A surface that mixes charged, polar and greasy groups across strands and loops sets a binder a difficult problem: covering the nonpolar patches without leaving buried charges short of partners. Here that surface belongs to a lead, cadmium, zinc and mercury transporting ATPase (or copper-translocating P-type ATPase) from Lactobacillales, possibly a single domain of it, and the binder is a nanobody. Every structure and outcome below reflects a model's prediction of the interface, with nothing measured at the bench.

Target: MAVFGDLFGKKAQKAEVENGLQKVTVTVDGGYKPETIQLAKGVPAEITFDRKDPSGCLAQVKFKAFDILEDLPLGEKTTIRFTPNQAGKFDYSCGMEMIYGHYTVK

Starting nanobody: QVQLQESGGGLVQAGGSLRLSCKASGIIFYIWEMTWYRQAPGKERELVALIDSRDYPKTVDSVKGRFTISRDNVQNTVYLEMNNLKPEDTAVYYCNAFNPRSQEDYWGQGTQVTVSS

Predicted complex (target, then binder):
């Protein structure tokens, strides 16, 4: 039933800038979708995690670069905010550091 | 208890200047990211300027060159220096304190800025 998920390449989704903030939604369902997001340097980022997967690994999200560890309640949207001030490529993960997402800062 | 108290708003003619202040208590001020937002009637609240815990300021393009954000970590106060004010700057200005580690934020009550032609 879900064979078409494997046919689509993974592309960085650029966050949308609204009212001085950059926003993007990441669906948490067997992983992070989109797996890679692109953020502008120096603009506060609001990443909204929409958790649909009951797996305990995905119950938390961790951004090591900012010492963020936040719960993602099942069936809820949770917004994580930080201001990316360093250009480069970075990872975030589930709380157990088993499943990864990525963001780039230009 | 965390408190953010804005001051310095008022009525000013176009081309004039104001200095907004936001005094914070109940937080370890220097580790918090401080932001000024504004909201005009019938519009969404928008970010105007931000200064992070390392004192790196950022302003939005619409006020670049006219507004300057700064912070005083001894007085636990963030400032917004507003110069060359225009009628479109009329809004309620809000102070926001945000801690990226805890994901907590706090808001002031707002201060009215009115710019007449």
């Amino acid at each position: 039933m879900a064979v078409f998920g494997d046919l689509f390449g993974k592309k960085a989704q650029k966050a949308e800038v609204e009212n001085g903030l950059q926003k993007v939604t990441v669906t948490v369902d067997g992983g992070y979708k989109p797996e890679t997001i692109q953020l502008a340097k120096g603009v506060p980022a609001e990443i909204t995690f929409d958790r649909k997967d009951p797996s305990g690994c995905l119950a938390q999200v961790k951004f090591k670069a900012f010492d963020i560890l936040e719960d993602l309640p099942l069936g809820e949207k949770t917004t994580i905010r930080f201001t990316p001030n360093q250009a480069g490529k970075f990872d975030y993960s589930c709380g157990m550091e088993m499943i990864y997402g990525h963001y780039t800062v230009k | 208890q965390v408190q953010l108290q804005e001051s310095g708003g008022g009525l000013v003619q176009a081309g004039g200047s104001l200095r907004l202040s936001c005094k914070a208590s109940g937080i370890i001020f220097y580790i918090w990211e401080m932001t000024w937002y504004r909201q005009a009637p019938g519009k969404e609240r928008e970010l105007v300027a931000l200064i992070d815990s390392r004192d790196y300021p950022k302003t939005v393009d619409s006020v670049k060159g006219r507004f300057t954000i700064s912070r005083d970590n001894v007085q636990n106060t963030v400032y917004l220096e507003m110069n060359n004010l225009k009628p479109e700057d009329t809004a309620v200005y809000y102070c926001n304190a945000f801690n990226p580690r805890s994901q907590e934020d706090y808001w002031g009550q707002g201060t009215q800025v009115t710019v007449s032609s």

Numbering runs sequentially along each chain, without an antibody scheme. At the outset, the binder's Glu33 and Arg101 form salt bridges with the target's Arg81 and Asp67, respectively. Each round modifies the best design so far, called the reference. Substituted residues are always the binder's.

## Round 1: positions 58 and 100

With tyrosine in place of Lys58 (CDR2) and valine in place of Pro100 (CDR3), the predicted binding call is a gain. Lys58 only grazes the target's Lys41 and Gly42, whereas tyrosine lies against the target's Val43 and Pro44 and hydrogen-bonds to its Gly20 backbone. Pro100 skims the target's Ile68 and Arg81, while valine settles against its Phe66.

Both plausibly turn marginal contacts into useful nonpolar ones, though their shares cannot be separated. The binder's Glu33 loses a hydrogen bond to the target's Thr83. This variant becomes the reference.

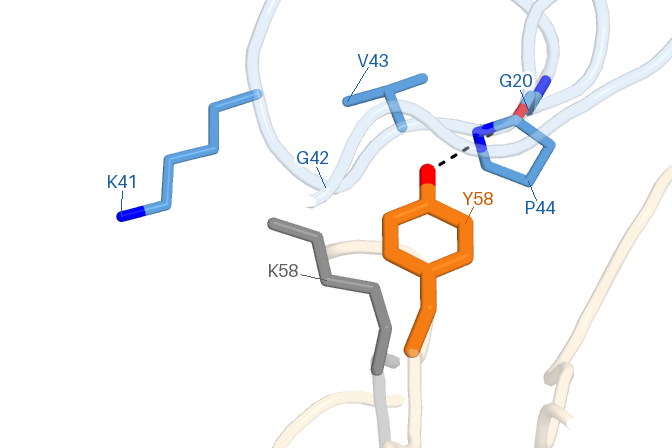
Tyrosine in place of Lys58 near the target's Gly20, Val43 and Pro44, with the old side chain gray, the new one orange and target residues blue. In every panel, a dashed line is a polar contact in that particular model; the discussion ignores those that don't recur across predictions.

## Round 2: positions 33 and 103

My guess from the model is that tryptophan in place of Glu33 (CDR1), with leucine in place of Gln103 (CDR3), greatly weakens binding. The variant cannot be placed reliably on the target. In the reference, Glu33 pairs with the target's Arg81, and Gln103 bonds to that arginine's backbone while touching the target's Ile68, Glu70 and Ile80. Neither replacement can reproduce those polar links, a likely cost. The reference stands.

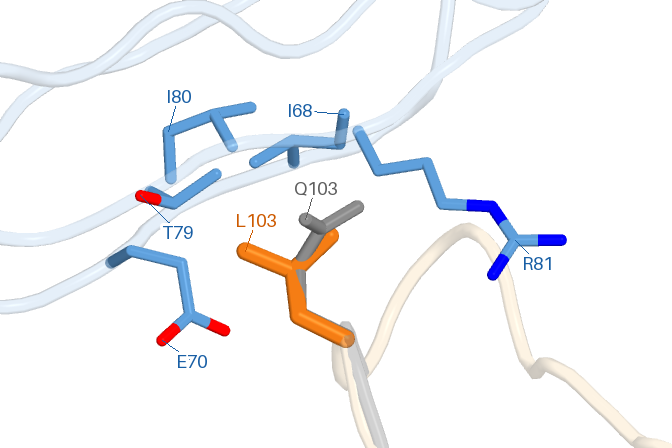
Leucine in place of Gln103, overlaid on the reference pose near the target's Ile68, Glu70, Ile80 and Arg81.

## Round 3: positions 96 and 98

According to the prediction, the variant with serine in place of Asn96 and asparagine in place of Phe98, both in CDR3, binds far worse than the reference. No dependable arrangement emerges. Asn96 only brushes the target's Arg81, but Phe98 rests against it. Arginine has a hydrocarbon stem as well as a charged tip, and a small polar residue may cover it poorly. Both substitutions are dropped.

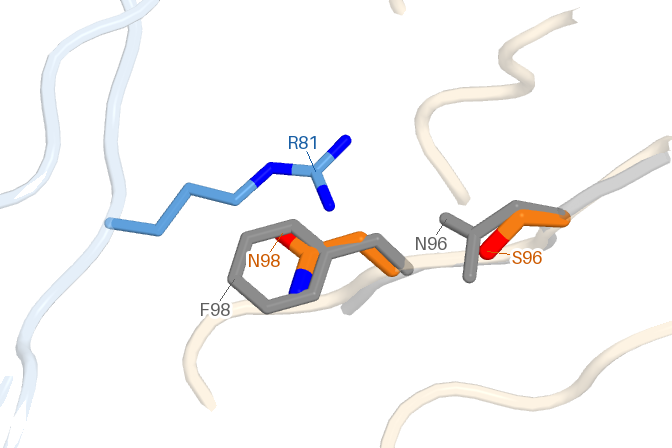
Serine in place of Asn96 and asparagine in place of Phe98, overlaid on the reference pose beside the target's Arg81.

## Round 4: positions 58 and 101

With arginine in place of Tyr58 and asparagine in place of Arg101 (CDR3), predicted binding falls. Arg58 reaches the target's Gly42 and hydrogen-bonds to its Asn85, giving up tyrosine's contacts with the target's Gly20, Val43 and Pro44. Asn101 trades contact with the target's Asp67 for a bond to its Phe66 backbone, and the binder's Glu33 regains its bond to the target's Thr83. The new hydrogen bonds apparently do not repay what is lost, so the reference stays.

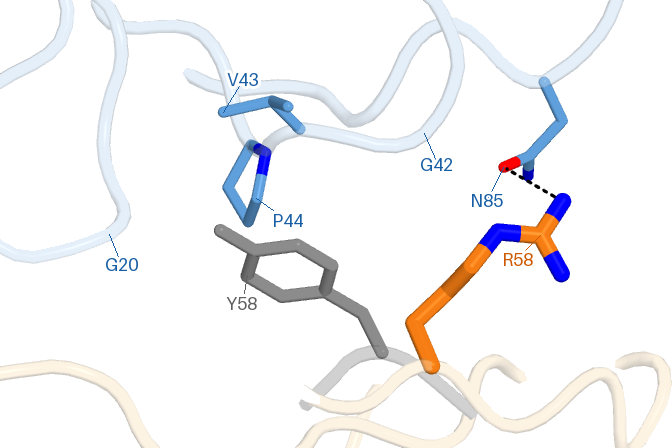
Arginine in place of Tyr58, with the target's Gly20, Gly42, Pro44 and Asn85.

## Round 5: positions 33 and 100

The computed effect of tryptophan in place of both Glu33 and Val100 is strongly detrimental. The model finds no convincing complex. Glu33's charge pairing with the target's Arg81 is again removed, and a large ring replaces the compact valine beside the target's Phe66. Lost charge or crowding could each be responsible. Neither substitution is kept.

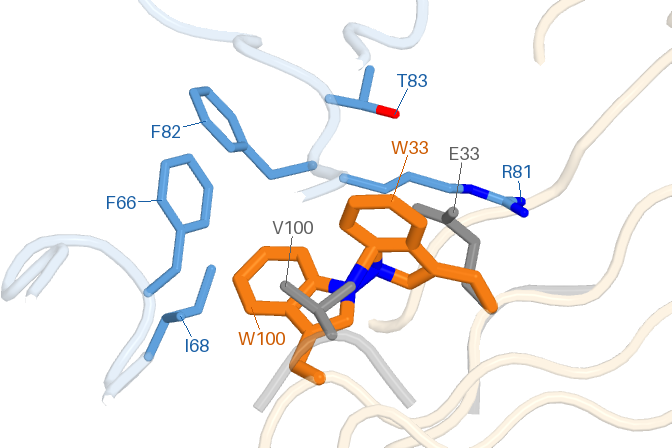
Tryptophan in place of Glu33 and Val100, overlaid on the reference pose near the target's Phe66, Arg81 and Thr83.

## Round 6: positions 58 and 96

With glutamate in place of Tyr58 and valine in place of Asn96, this binder is expected to grip the target much worse. Its placement is too uncertain to read contacts from. Glutamate would bring a charge to the target's nonpolar Val43 and Pro44, where tyrosine offers a ring. Valine removes an amide at the edge of the target's Arg81, which may also matter. The reference is unchanged.

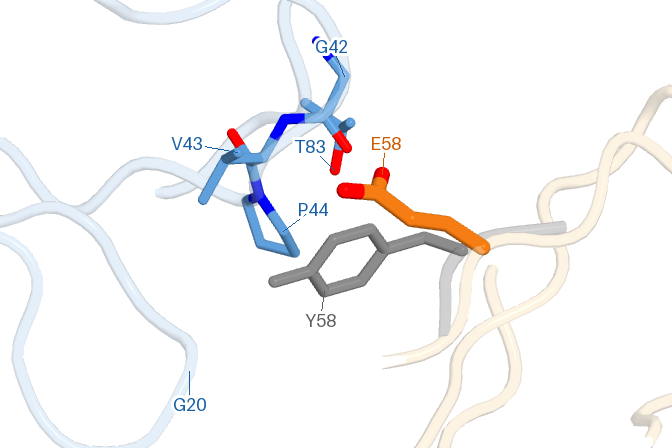
Glutamate in place of Tyr58, overlaid on the reference pose near the target's Gly20, Val43 and Pro44.

## Round 7: positions 50 and 52

For phenylalanine in place of Leu50 and asparagine in place of Asp52, both in CDR2, the predicted call is a large loss. Phe50 keeps leucine's contact with the target's Pro44 and adds its Thr83. Asn52 has no lasting partner, whereas aspartate hydrogen-bonds to the target's Asn85.

Elsewhere, the binder's Glu33 and framework Tyr37 lose their polar links to the target's Arg81, and the binder's Tyr58 loses its backbone partner. Such scattered losses suggest a shifted fit. The pair is discarded.

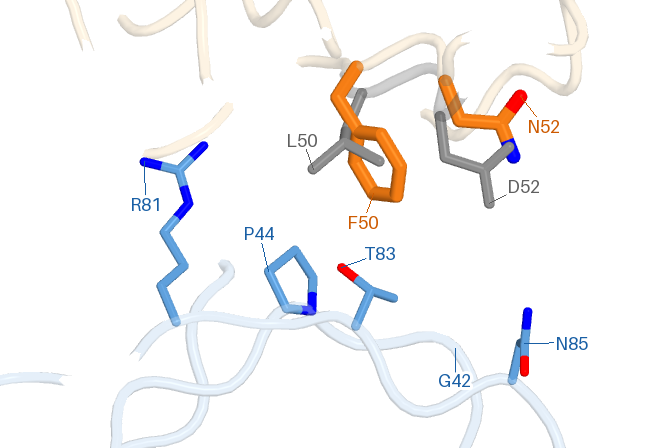
Phenylalanine in place of Leu50 and asparagine in place of Asp52, with the target's Pro44, Thr83 and Asn85.

## Round 8: positions 33 and 50

The model suggests that aspartate in place of Glu33, with phenylalanine in place of Leu50, sharply weakens binding. It offers no trustworthy geometry. Aspartate keeps the charge but may fall short of the target's Arg81, and phenylalanine again adds bulk by the target's Pro44. Since Phe50 also appears in round 7, the shorter acid cannot be singled out. The reference holds.

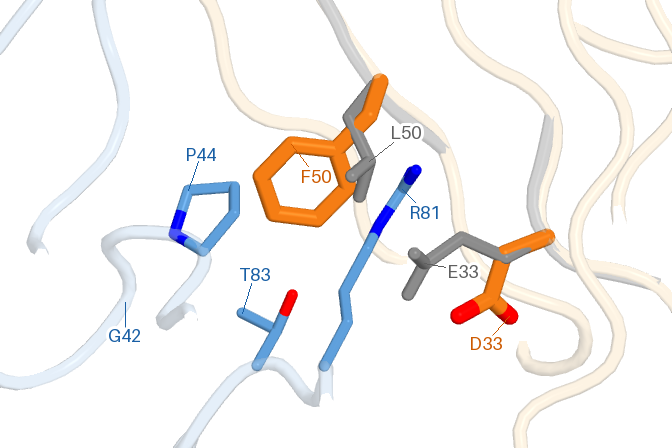
Aspartate in place of Glu33 and phenylalanine in place of Leu50, overlaid on the reference pose near the target's Pro44 and Arg81.

## Round 9: positions 33 and 101

The variant with phenylalanine in place of Glu33 and tryptophan in place of Arg101 is predicted to bind far worse than the reference. Its position on the target is unresolved. The original residues meet opposite charges, the target's Arg81 and Asp67, and two bulky rings may suit those surroundings poorly. Neither is carried forward.

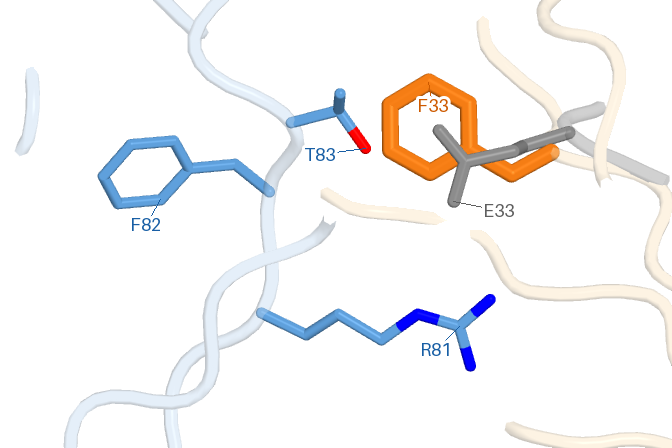
Phenylalanine in place of Glu33, overlaid on the reference pose near the target's Arg81, Phe82 and Thr83.

## Round 10: positions 98 and 101

With isoleucine in place of Phe98 and asparagine in place of Arg101, modelled binding falls steeply. No secure binding mode appears to replace the contacts with the target's Arg81 and Asp67. Asn101 is compatible with a defined complex in round 4, so suspicion leans toward isoleucine, whose branching near the backbone may fit badly despite its nonpolar character. The reference remains.

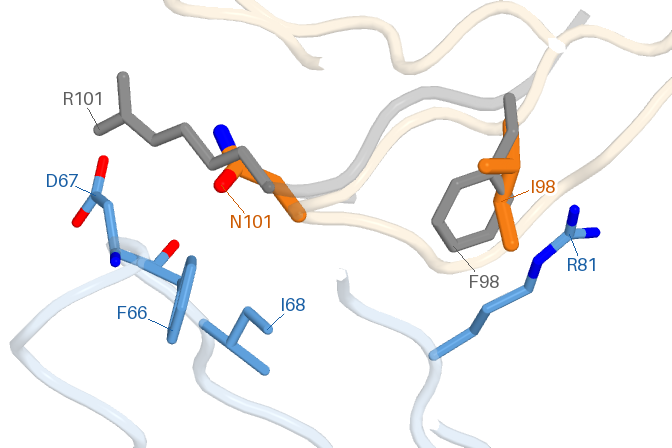
Isoleucine in place of Phe98 and asparagine in place of Arg101, near the target's Phe66, Asp67 and Arg81.

## Round 11: positions 98 and 101

The predicted effect of glycine in place of Phe98 and methionine in place of Arg101 is severely detrimental. The model cannot settle on a docked structure. Glycine leaves no side chain to cover the target's Arg81 and may loosen CDR3, while methionine puts a flexible, neutral chain by the target's Asp67. Both are set aside.

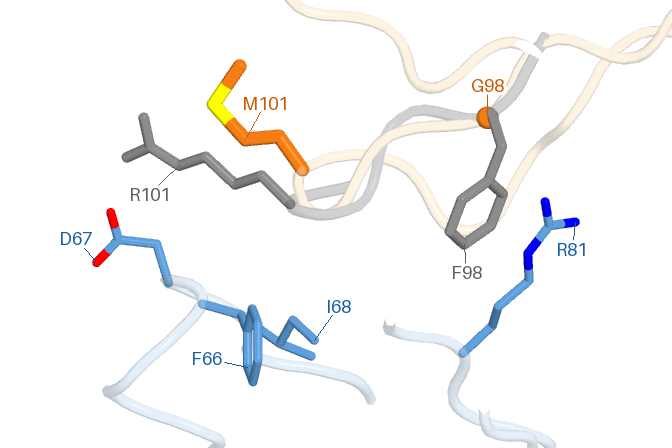
Glycine in place of Phe98 and methionine in place of Arg101, overlaid on the reference pose near the target's Asp67 and Arg81.

## Round 12: positions 98 and 101

With leucine in place of Phe98 and proline in place of Arg101, this binder is predicted to grip the target better. Leu98 still lies against the target's Arg81, and Pro101 against its Asp67, so neither an aromatic ring nor a positive charge seems essential here. Leucine branches farther from the backbone than isoleucine, and proline may steady the loop, though neither is tested alone.

The binder's Leu50 gains contact with the target's Thr83, and its Tyr56 with the target's Asn85. The binder's Glu33 exchanges its salt bridge for a hydrogen bond to Thr83, and its Thr35 loses a bond to the target's Arg81. That salt bridge is therefore apparently dispensable. This variant becomes the reference.

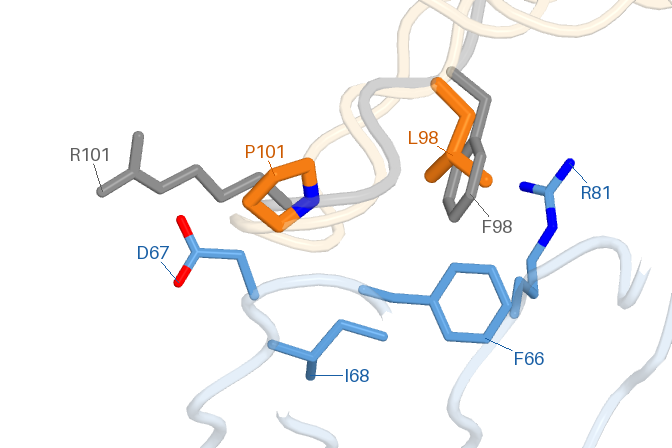
Leucine in place of Phe98 and proline in place of Arg101, with the target's Phe66, Asp67, Ile68 and Arg81.

## Round 13: positions 58 and 101

For arginine in place of Tyr58 and threonine in place of Pro101, the computed call is a heavy loss. Arginine again abandons the target's Gly20, Val43 and Pro44 for its Gly42 and Asn85. Threonine retains contact with the target's Asp67 and bonds to its Phe66 backbone, but lacks proline's rigidity.

The binder's Tyr37 and Tyr56 lose their contacts. Its framework Glu44 and Leu47 hydrogen-bond to the target's Asn19, with Glu44 close to the target's like-charged Glu18. This suggests a less favorable seating, and the reference is retained.

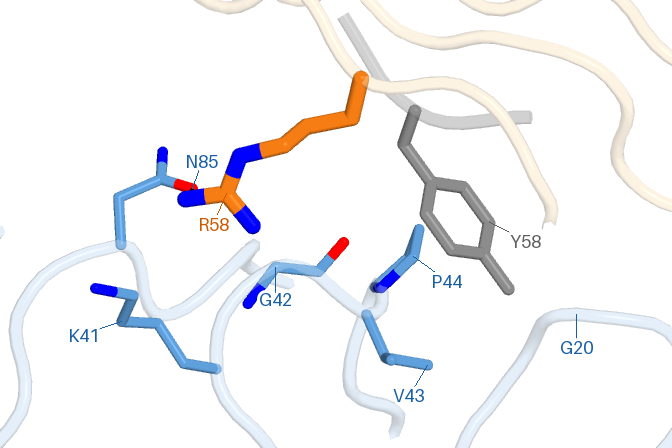
Arginine in place of Tyr58, with the target's Gly20, Gly42, Val43, Pro44 and Asn85.

## Round 14: positions 56 and 104

My reading of the model is that serine in place of Tyr56 (CDR2), with lysine in place of Glu104 (CDR3), leaves binding about unchanged. Serine only grazes the target's Asn85, which tyrosine rests against, and position 104 has no persistent partner with either charge. Both positions seem peripheral. The reference stays.

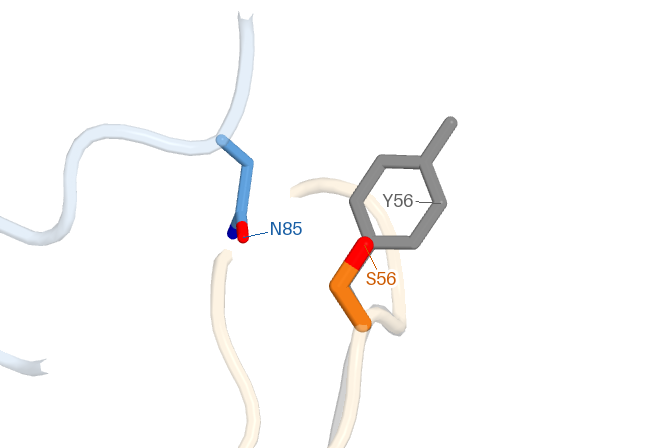
Serine in place of Tyr56, beside the target's Asn85.

## Round 15: positions 33 and 56

According to the prediction, histidine in place of Glu33, with asparagine in place of Tyr56, gives much poorer binding than the reference. No credible complex forms in the model. The original residues contact the target's Thr83 and Asn85, respectively. Because position 56 seems to tolerate serine, histidine is the likelier cause, perhaps lacking glutamate's charge or reach. Neither substitution is adopted.

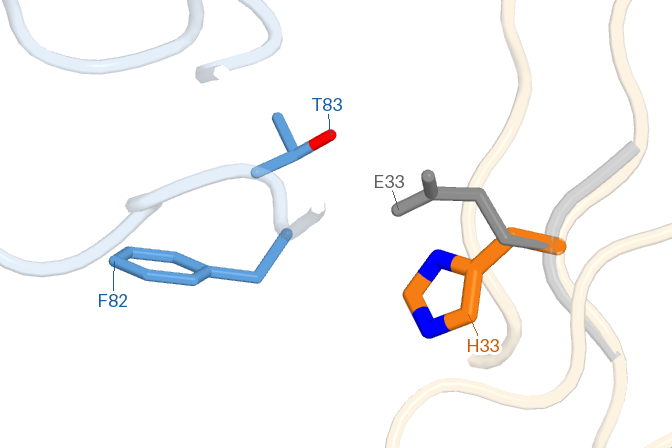
Histidine in place of Glu33, overlaid on the reference pose near the target's Phe82 and Thr83.

## Round 16: positions 52 and 105

With threonine in place of Asp52 and glutamate in place of Asp105 (CDR3), predicted binding drops sharply. Threonine touches the target's Thr83 but forfeits aspartate's hydrogen bond to its Asn85. Glu105 preserves a salt bridge with the target's Arg81, yet the binder's Asn96 loses its bond to that residue. The framework again bonds to the target's Asn19, bringing the binder's Glu44 near the target's Glu18. Either substitution could be shifting the fit, and both are dropped.

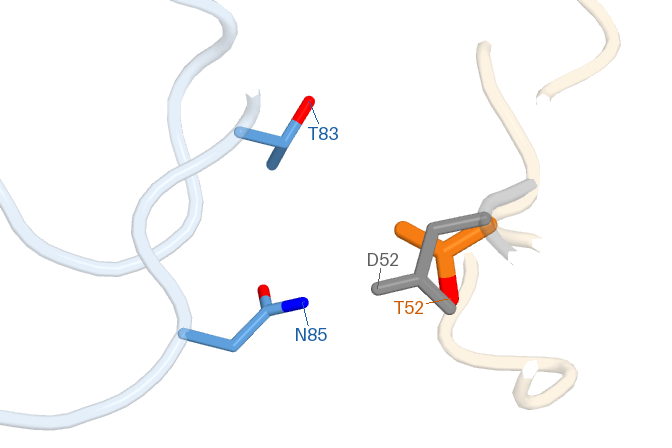
Threonine in place of Asp52, with the target's Thr83 and Asn85.

## What the predictions favor

The best design comes from round 12 and carries Tyr58, Leu98, Val100 and Pro101. It is predicted to bind far better than the starting nanobody, with a confidently modelled interface.

Final nanobody: QVQLQESGGGLVQAGGSLRLSCKASGIIFYIWEMTWYRQAPGKERELVALIDSRDYPYTVDSVKGRFTISRDNVQNTVYLEMNNLKPEDTAVYYCNALNVPSQEDYWGQGTQVTVSS

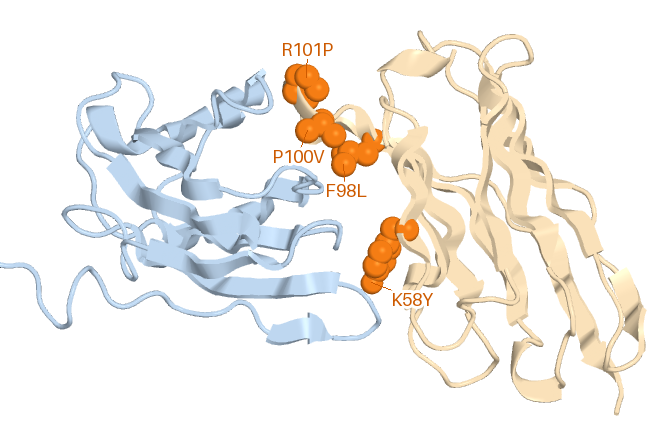
The final complex, with the target pale blue, the binder pale orange and side chains that differ from the start as orange spheres.

The interface centers on the target's Arg81. The predictions favor surrounding it with the binder's Asp105 for charge, Tyr37 and Asn96 for hydrogen bonds, Leu98 for nonpolar cover and Gln103 for a bond to its backbone.

On one side, the target's Gly20, Val43 and Pro44 appear to suit tyrosine at binder position 58, with the binder's Leu47 and Leu50 also covering Pro44. On the other, compact Val100 and Pro101 in the binder fit the target's Phe66, Asp67 and Ile68. The target's Thr83 and Asn85 take hydrogen bonds from the binder's acidic Glu33 and Asp52, while binder positions 56 and 104 look more forgiving.

Because substitutions come in pairs, individual preferences remain inferences. With that limit, the predictions argue against replacing the binder's Glu33 or Asp52, placing a charge at 58, enlarging 50 or 100, using glycine, asparagine or isoleucine at 98, or bringing the binder's Glu44 close to the target's Glu18.